Engineer: The target is an anti-sigma factor antagonist from an unclassified Streptomyces.

Target sequence: MSRSTVDGVDVVSPRGEIDHDTGRLFRAALEATDGWGGGRMVVDLSEVTFMDSTGVNVLVTAHHAALAGGGRLRLAVPRGPVLRVLELVGLDGVIAICPTVEEALAD

Starting minibinder sequence: SMSVLGKLEYAENGFDYEGIGFPRMFANAVKKRYEKAKREGEAEEFKKLLKKFMKGIKENDPELYEEVLEEFKKVGLDPDLLNFVIN

Modelled complex:
Amino acid sequence: MSRSTVDGVDVVSPRGEIDHDTGRLFRAALEATDGWGGGRMVVDLSEVTFMDSTGVNVLVTAHHAALAGGGRLRLAVPRGPVLRVLELVGLDGVIAICPTVEEALAD
Amino acid sequence: SMSVLGKLEYAENGFDYEGIGFPRMFANAVKKRYEKAKREGEAEEFKKLLKKFMKGIKENDPELYEEVLEEFKKVGLDPDLLNFVIN
């Protein structure tokens, strides 16, 4: 799990599996950014190998929190297994999914 | 946790994409994608993914699980799929 800020955009980069065991760490990482409170945030999913309902719940909550504060959340580079989960739950129609981190960072 | 407050805010705005609660959004997506999966010969893989995902909800947020099941019934989800997920 890493976090950085690029041109005023918070970037959170989880790795490996996001599930019941790791979900609190993932949520804490997102909550620690200005993007949670209404800034701009990117979650880089390129190193995530698995995501279950716990990860989805964290993303839904983060998306709502960002919107409530006047900000936004974007997802970058979900792998096949994660993309299939995002599509299963319909998040691909709610949260912007970008093919590159550079595109997700664009204003 | 996010469960109750997040669901209430989504339900309150129910008229637009960002106002749809997670259980309703999820139910709509499952219905549409399962019909596509059946046409493409991928129904078995879809059912397994959905069941695994629902098991995670049930274990971690039983109230959300029941709300999702209720929305599955409301959108008229295929009974065979619903029974597979529950059992």

Analyst: Every structure and every verdict on binding here is computed, not measured.

Engineer: What happens on changing the binder's isoleucine 57 to glutamate?

Analyst: Ile57, in the third helix, only grazes the target's Ser53. The design ranks lower than the start. Glu57 makes a backbone hydrogen bond to Ser53, but the binder shifts and its Arg33 loses a salt bridge to the target's Asp92, which may outweigh the new bond.

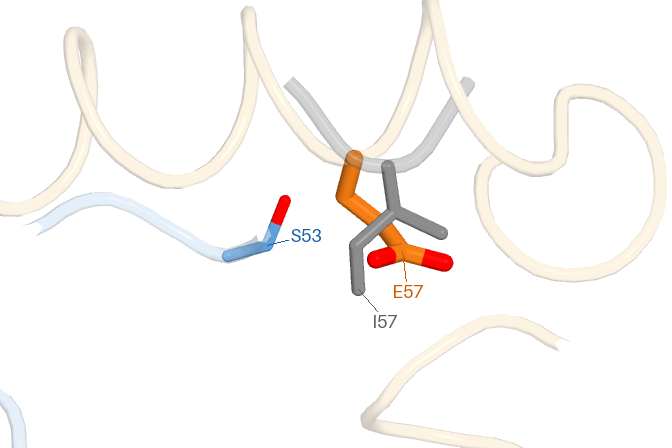
Isoleucine 57 to glutamate near the target's Ser53, with the old side chain gray, the new one orange and target residues blue. Each close-up shows one of several predicted models, with close polar atoms joined by dashes; the discussion ignores those that don't recur across predictions.

Engineer: And isoleucine 57 to phenylalanine?

Analyst: Replacing the same lightly engaged residue gives a predicted loss. The binder cannot be placed reliably, so no contacts explain it.

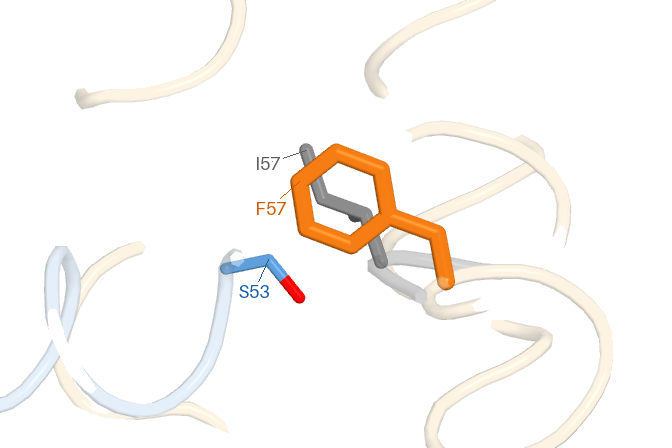
Isoleucine 57 to phenylalanine, with the target's Ser53.

Engineer: What about arginine 33 to asparagine, in the binder's second helix?

Analyst: Arg33 lies against the target's Glu87, hydrogen-bonds to its backbone and pairs with Asp92. The change is predicted to be deleterious, and the pose becomes uncertain. Short, neutral asparagine probably cannot serve this acidic patch.

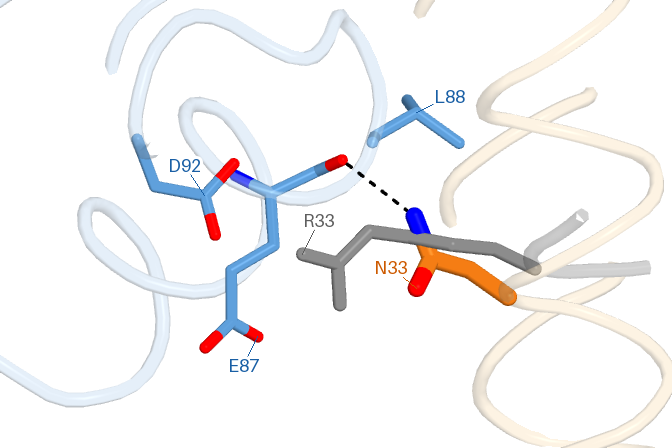
Arginine 33 to asparagine, with the target's Glu87, Leu88 and Asp92.

Engineer: Leucine 49 to tryptophan, in the third helix?

Analyst: Leu49 rests on the target's Arg84 and Leu88. The design ranks far lower, with no dependable pose. The indole may be too bulky to lie against that target helix.

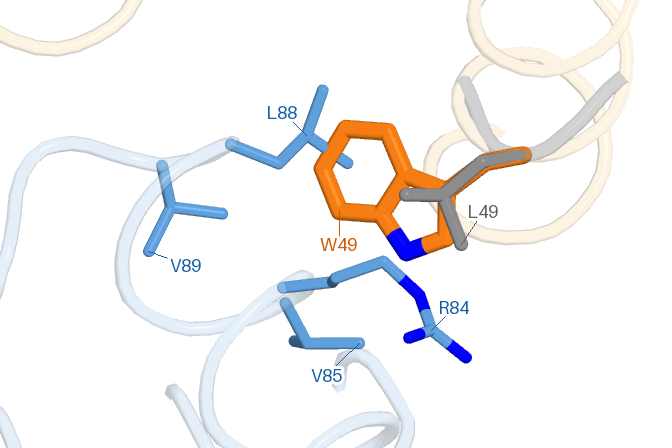
Leucine 49 to tryptophan, laid onto the earlier pose, with the target's Arg84, Val85, Leu88 and Val89.

Engineer: How does lysine 52 to arginine fare, in the same helix?

Analyst: Lys52 leans on the target's Phe50. There is a large predicted gain, and this design becomes the parent for the next changes. Arg52 keeps Phe50 and adds a salt bridge to the target's Glu17, plausibly through the reach of its broad guanidinium group. The binder also shifts: Val4 meets the target's Val60 and Leu5 makes a backbone hydrogen bond to Asn57, while the Arg33 bridge to Asp92 opens. That rearrangement may contribute too.

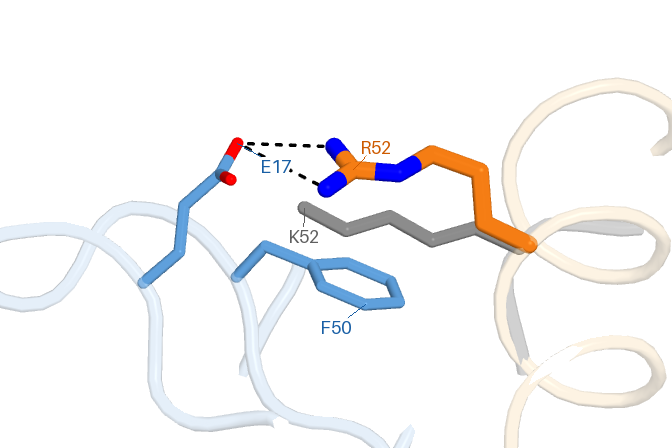
Lysine 52 to arginine, the old binder laid onto the new pose, with the target's Glu17 and Phe50.

Engineer: Next door, phenylalanine 53 to tyrosine?

Analyst: The binder's Phe53 nestles among the target's Asp52, Ser53, Val56, Val85 and Val89. The modelled interface deteriorates. Tyr53 keeps those neighbours, but the pose moves and the binder's first helix loses contacts with Val60 and Asn57. A hydroxyl probably fits poorly among the valines.

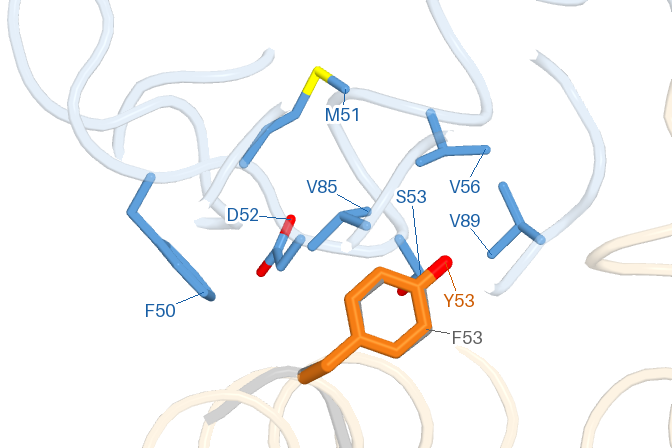
Phenylalanine 53 to tyrosine, with target residues including Ser53, Val56, Val85 and Val89.

Engineer: In the first helix, what does tyrosine 10 to histidine do?

Analyst: In the parent, Tyr10 hydrogen-bonds to the backbone of the target's Val89. The result is a large predicted loss. His10 finds no lasting partner, perhaps because it is too short, and the helix again gives up its contacts with Val60 and Asn57.

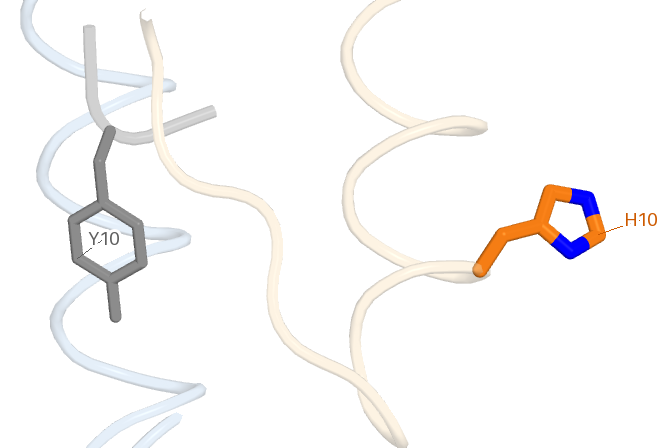
Tyrosine 10 to histidine, the old binder laid onto the new pose, with no target residue near enough to draw.

Engineer: And phenylalanine 22 to tyrosine, in the second helix?

Analyst: Phe22 sits against the target's Val89. This design ranks far below the parent. Tyr22 holds no stable contact with the target and the binder repositions, suggesting that a polar tip is unwelcome at this hydrophobic spot.

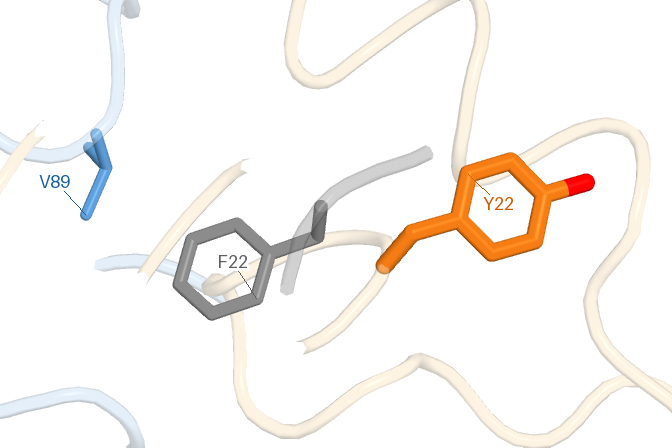
Phenylalanine 22 to tyrosine, with the target's Val89.

Engineer: What about leucine 49 to phenylalanine?

Analyst: Leu49 now touches the target's Phe50, Pro81, Arg84 and Val85. The modelled interface deteriorates sharply. Phe49 keeps Arg84 and Val85 and reaches Leu88, but leaves Phe50 and Pro81, while the binder's Glu42 loses its salt bridge to Arg84. As with tryptophan, an aromatic ring seems the wrong shape here.

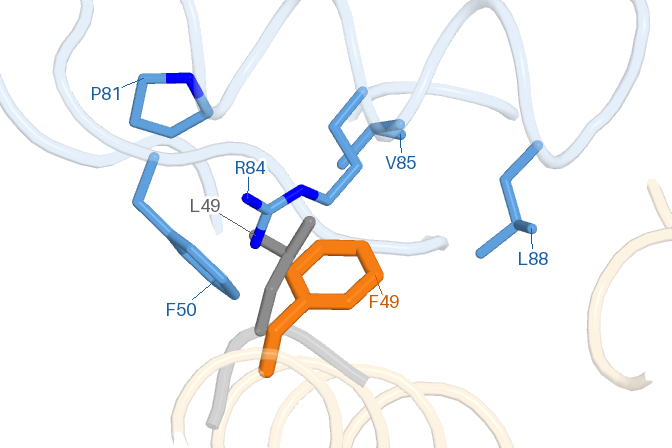
Leucine 49 to phenylalanine, with the target's Phe50, Pro81, Arg84, Val85 and Leu88.

Engineer: Valine 4 to threonine, in the first helix?

Analyst: Val4 makes a hydrophobic contact with the target's Val60. The change is predicted to be strongly deleterious. Thr4 disengages, and the binder's Leu8 leaves Val60 too as the pose shifts. Threonine is about valine's size, so swapping a methyl for a hydroxyl is the likely cause.

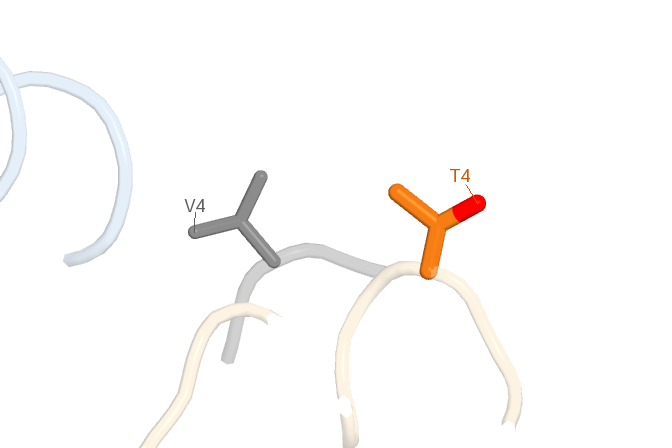
Valine 4 to threonine, the old binder laid onto the new pose, with no target residue in drawing range.

Engineer: How about tyrosine 10 to serine?

Analyst: This again replaces the residue bonded to the backbone of the target's Val89, and the design ranks much lower. Ser10 has a hydroxyl but no persistent target contact, and the binder moves. Taken with histidine, this suggests that tyrosine's length matters.

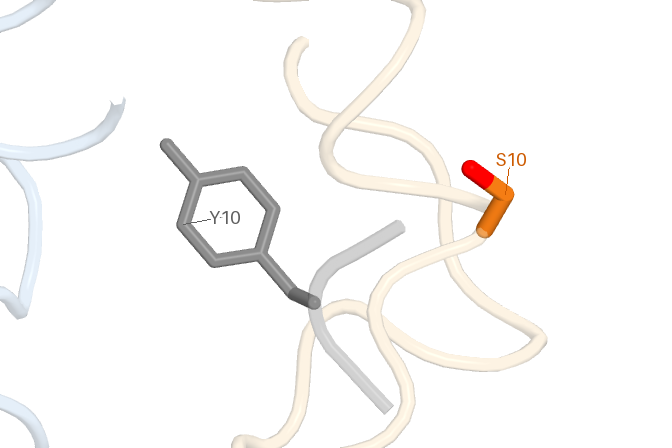
Tyrosine 10 to serine, the old binder laid onto the new pose, with no target residue close enough to show.

Engineer: And arginine 52 to tyrosine?

Analyst: Arg52 bridges to the target's Glu17 and lies on Phe50. Replacing it brings a predicted loss. Tyr52 retains Phe50, but the salt bridge goes and the binder's Val4 and Leu8 slip off Val60. A ring apparently cannot make up for the charge pair.

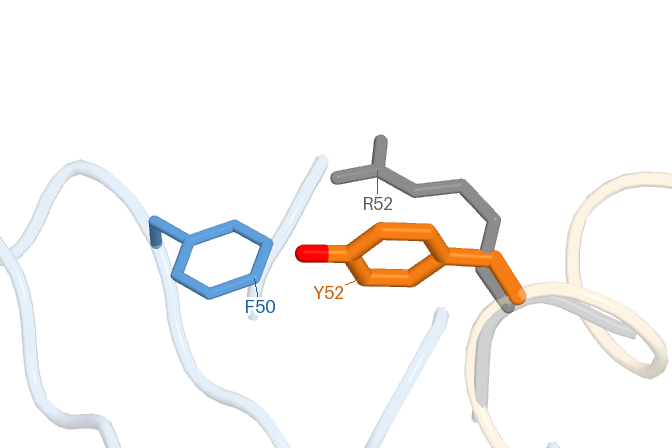
Arginine 52 to tyrosine, the old binder laid onto the new pose, with the target's Phe50.

Engineer: What comes of phenylalanine 22 to valine?

Analyst: Exchanging the ring that touches the target's Val89 gives a large predicted loss. Val22 is hydrophobic but makes no consistent target contact, and the pose shifts. Since tyrosine also ranks far lower, the position seems to need both reach and a nonpolar tip.

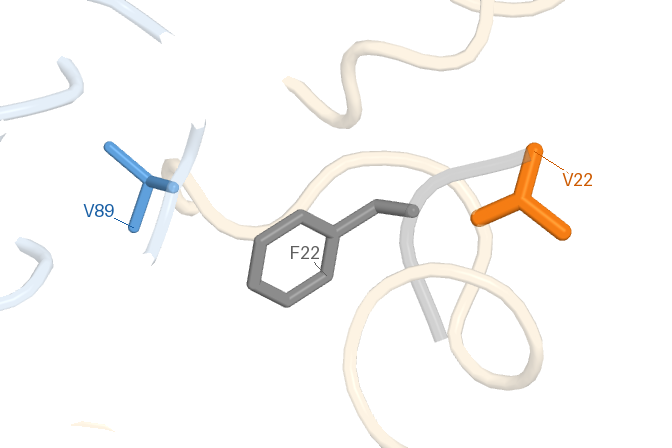
Phenylalanine 22 to valine, with the target's Val89.

Engineer: Glycine 56 to glutamate, in the third helix?

Analyst: Gly56 just brushes the target's Asp52 and Ser53. The design ranks lower. Glu56 hydrogen-bonds to the backbone of Ser53, but presses its negative charge close to Asp52. Repulsion, or simply the added bulk, may be what moves the binder and breaks first-helix contacts.

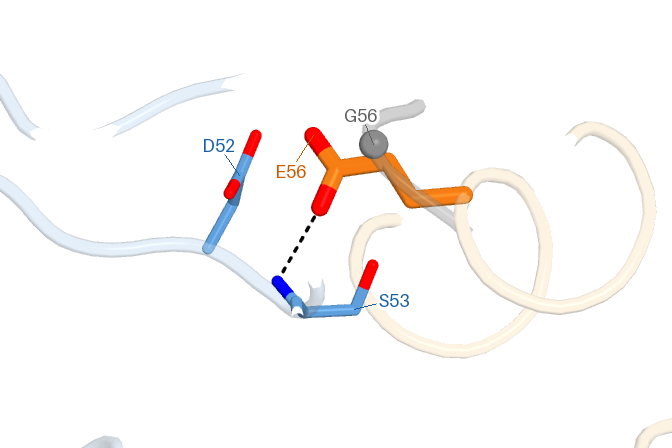
Glycine 56 to glutamate, with the target's Asp52 and Ser53.

Engineer: What about alanine 29 to arginine, in the second helix?

Analyst: Ala29 touches the target's Leu88. The modelled interface improves, and this design becomes the parent, carrying both Arg29 and Arg52. Arg29 keeps Leu88, hydrogen-bonds to the backbone of the target's Glu87 and forms a salt bridge with Asp92, the polar bonds Arg33 made at the start. Its long stem and charged tip likely suit a hydrophobic residue bordered by acids. The binder's Asn13 also gains a hydrogen bond to His64 and Phe15 meets Leu91, though Leu5 loses its bond to Asn57.

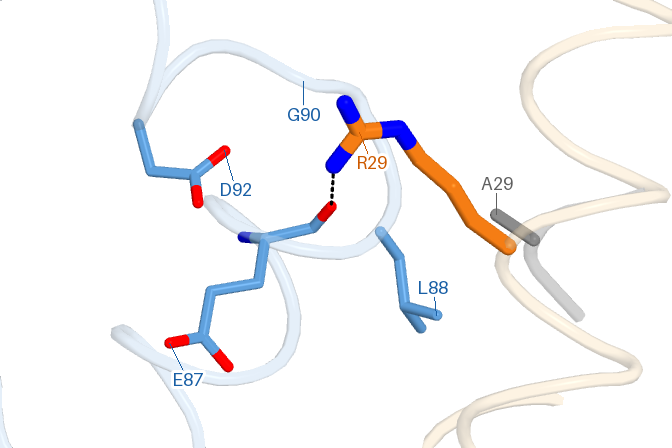
Alanine 29 to arginine, with the target's Glu87, Leu88, Gly90 and Asp92.

Engineer: Glutamate 59 to lysine, in the third helix?

Analyst: Glu59 has no regular partner on the target. The change is predicted to be neutral and is not carried forward. Lys59 reaches the target's His20 and the Leu5 bond to Asn57 returns, but these apparently add little.

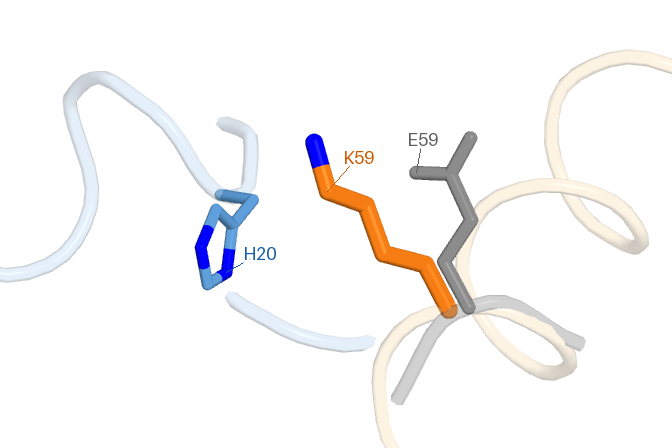
Glutamate 59 to lysine, with the target's His20.

Engineer: And phenylalanine 53 to glutamine?

Analyst: The binder's Phe53 still sits by the target's Asp52, Ser53, Val56, Val85 and Val89. The design ranks far lower, and its placement is unreliable. A flexible, polar amide probably cannot fill this largely hydrophobic site, which fits the milder loss with tyrosine.

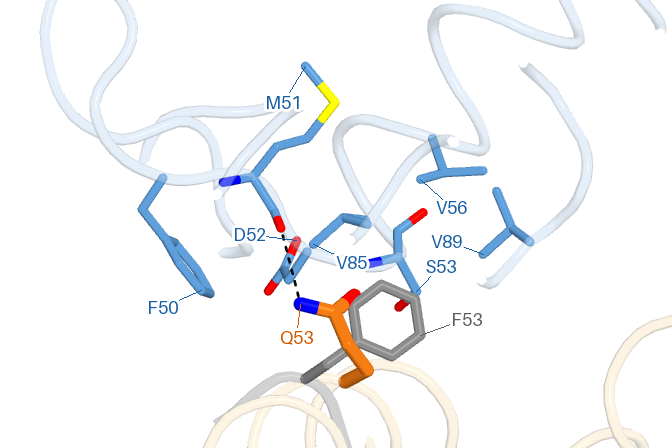
Phenylalanine 53 to glutamine, with target residues including Ser53, Val56, Val85 and Val89.

Engineer: How does arginine 52 to isoleucine do?

Analyst: Arg52 still engages the target's Glu17 and Phe50. The change is predicted to be strongly deleterious. Ile52 keeps only Phe50, and the binder shifts, parting its Asn13 from the target's His64. Lysine, tyrosine and isoleucine all touch Phe50, so the bridge to Glu17 is probably what sets arginine apart.

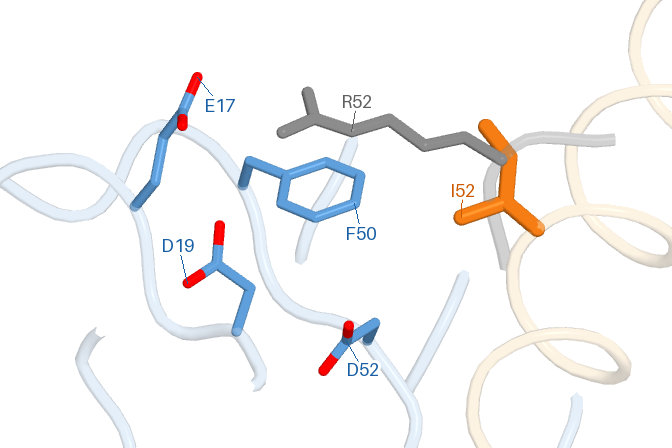
Arginine 52 to isoleucine, with the target's Glu17, Asp19, Phe50 and Asp52.

Engineer: Which design is best overall?

Analyst: The one combining lysine 52 to arginine with alanine 29 to arginine. It ranks far higher than the start, and its interface is predicted with confidence.

Final sequence: SMSVLGKLEYAENGFDYEGIGFPRMFANRVKKRYEKAKREGEAEEFKKLLKRFMKGIKENDPELYEEVLEEFKKVGLDPDLLNFVIN

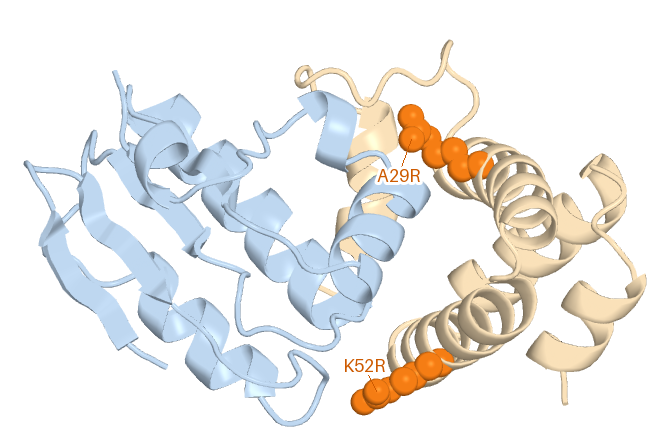
The final complex, with the target pale blue, the binder pale orange and the side chains that differ from the start as orange spheres.

Engineer: So what does this target want from a binder?

Analyst: The predictions favor closely fitted nonpolar side chains over the target's hydrophobic surface. The binder's Phe53 covers Val56, Val85 and Val89, Phe22 adds to the cover on Val89, Leu49 fits between Phe50 and the helix bearing Val85, and Val4 meets Val60. Phe26 and Phe46 also contact Leu88, though neither is varied here.

Around that core, they favor arginines that reach the target's acids: the binder's Arg52 to Glu17, Arg29 to Asp92 and Arg33 to Glu87. They also favor keeping Tyr10, although its bond to Val89 is not evident in the final model, and Ile57, for less clear reasons.

They disfavor polar groups at binder positions 4, 22 and 53, aromatic rings at 49, shorter side chains at 10, 22 and 33, uncharged residues at 52, and glutamate at 56, beside the target's Asp52.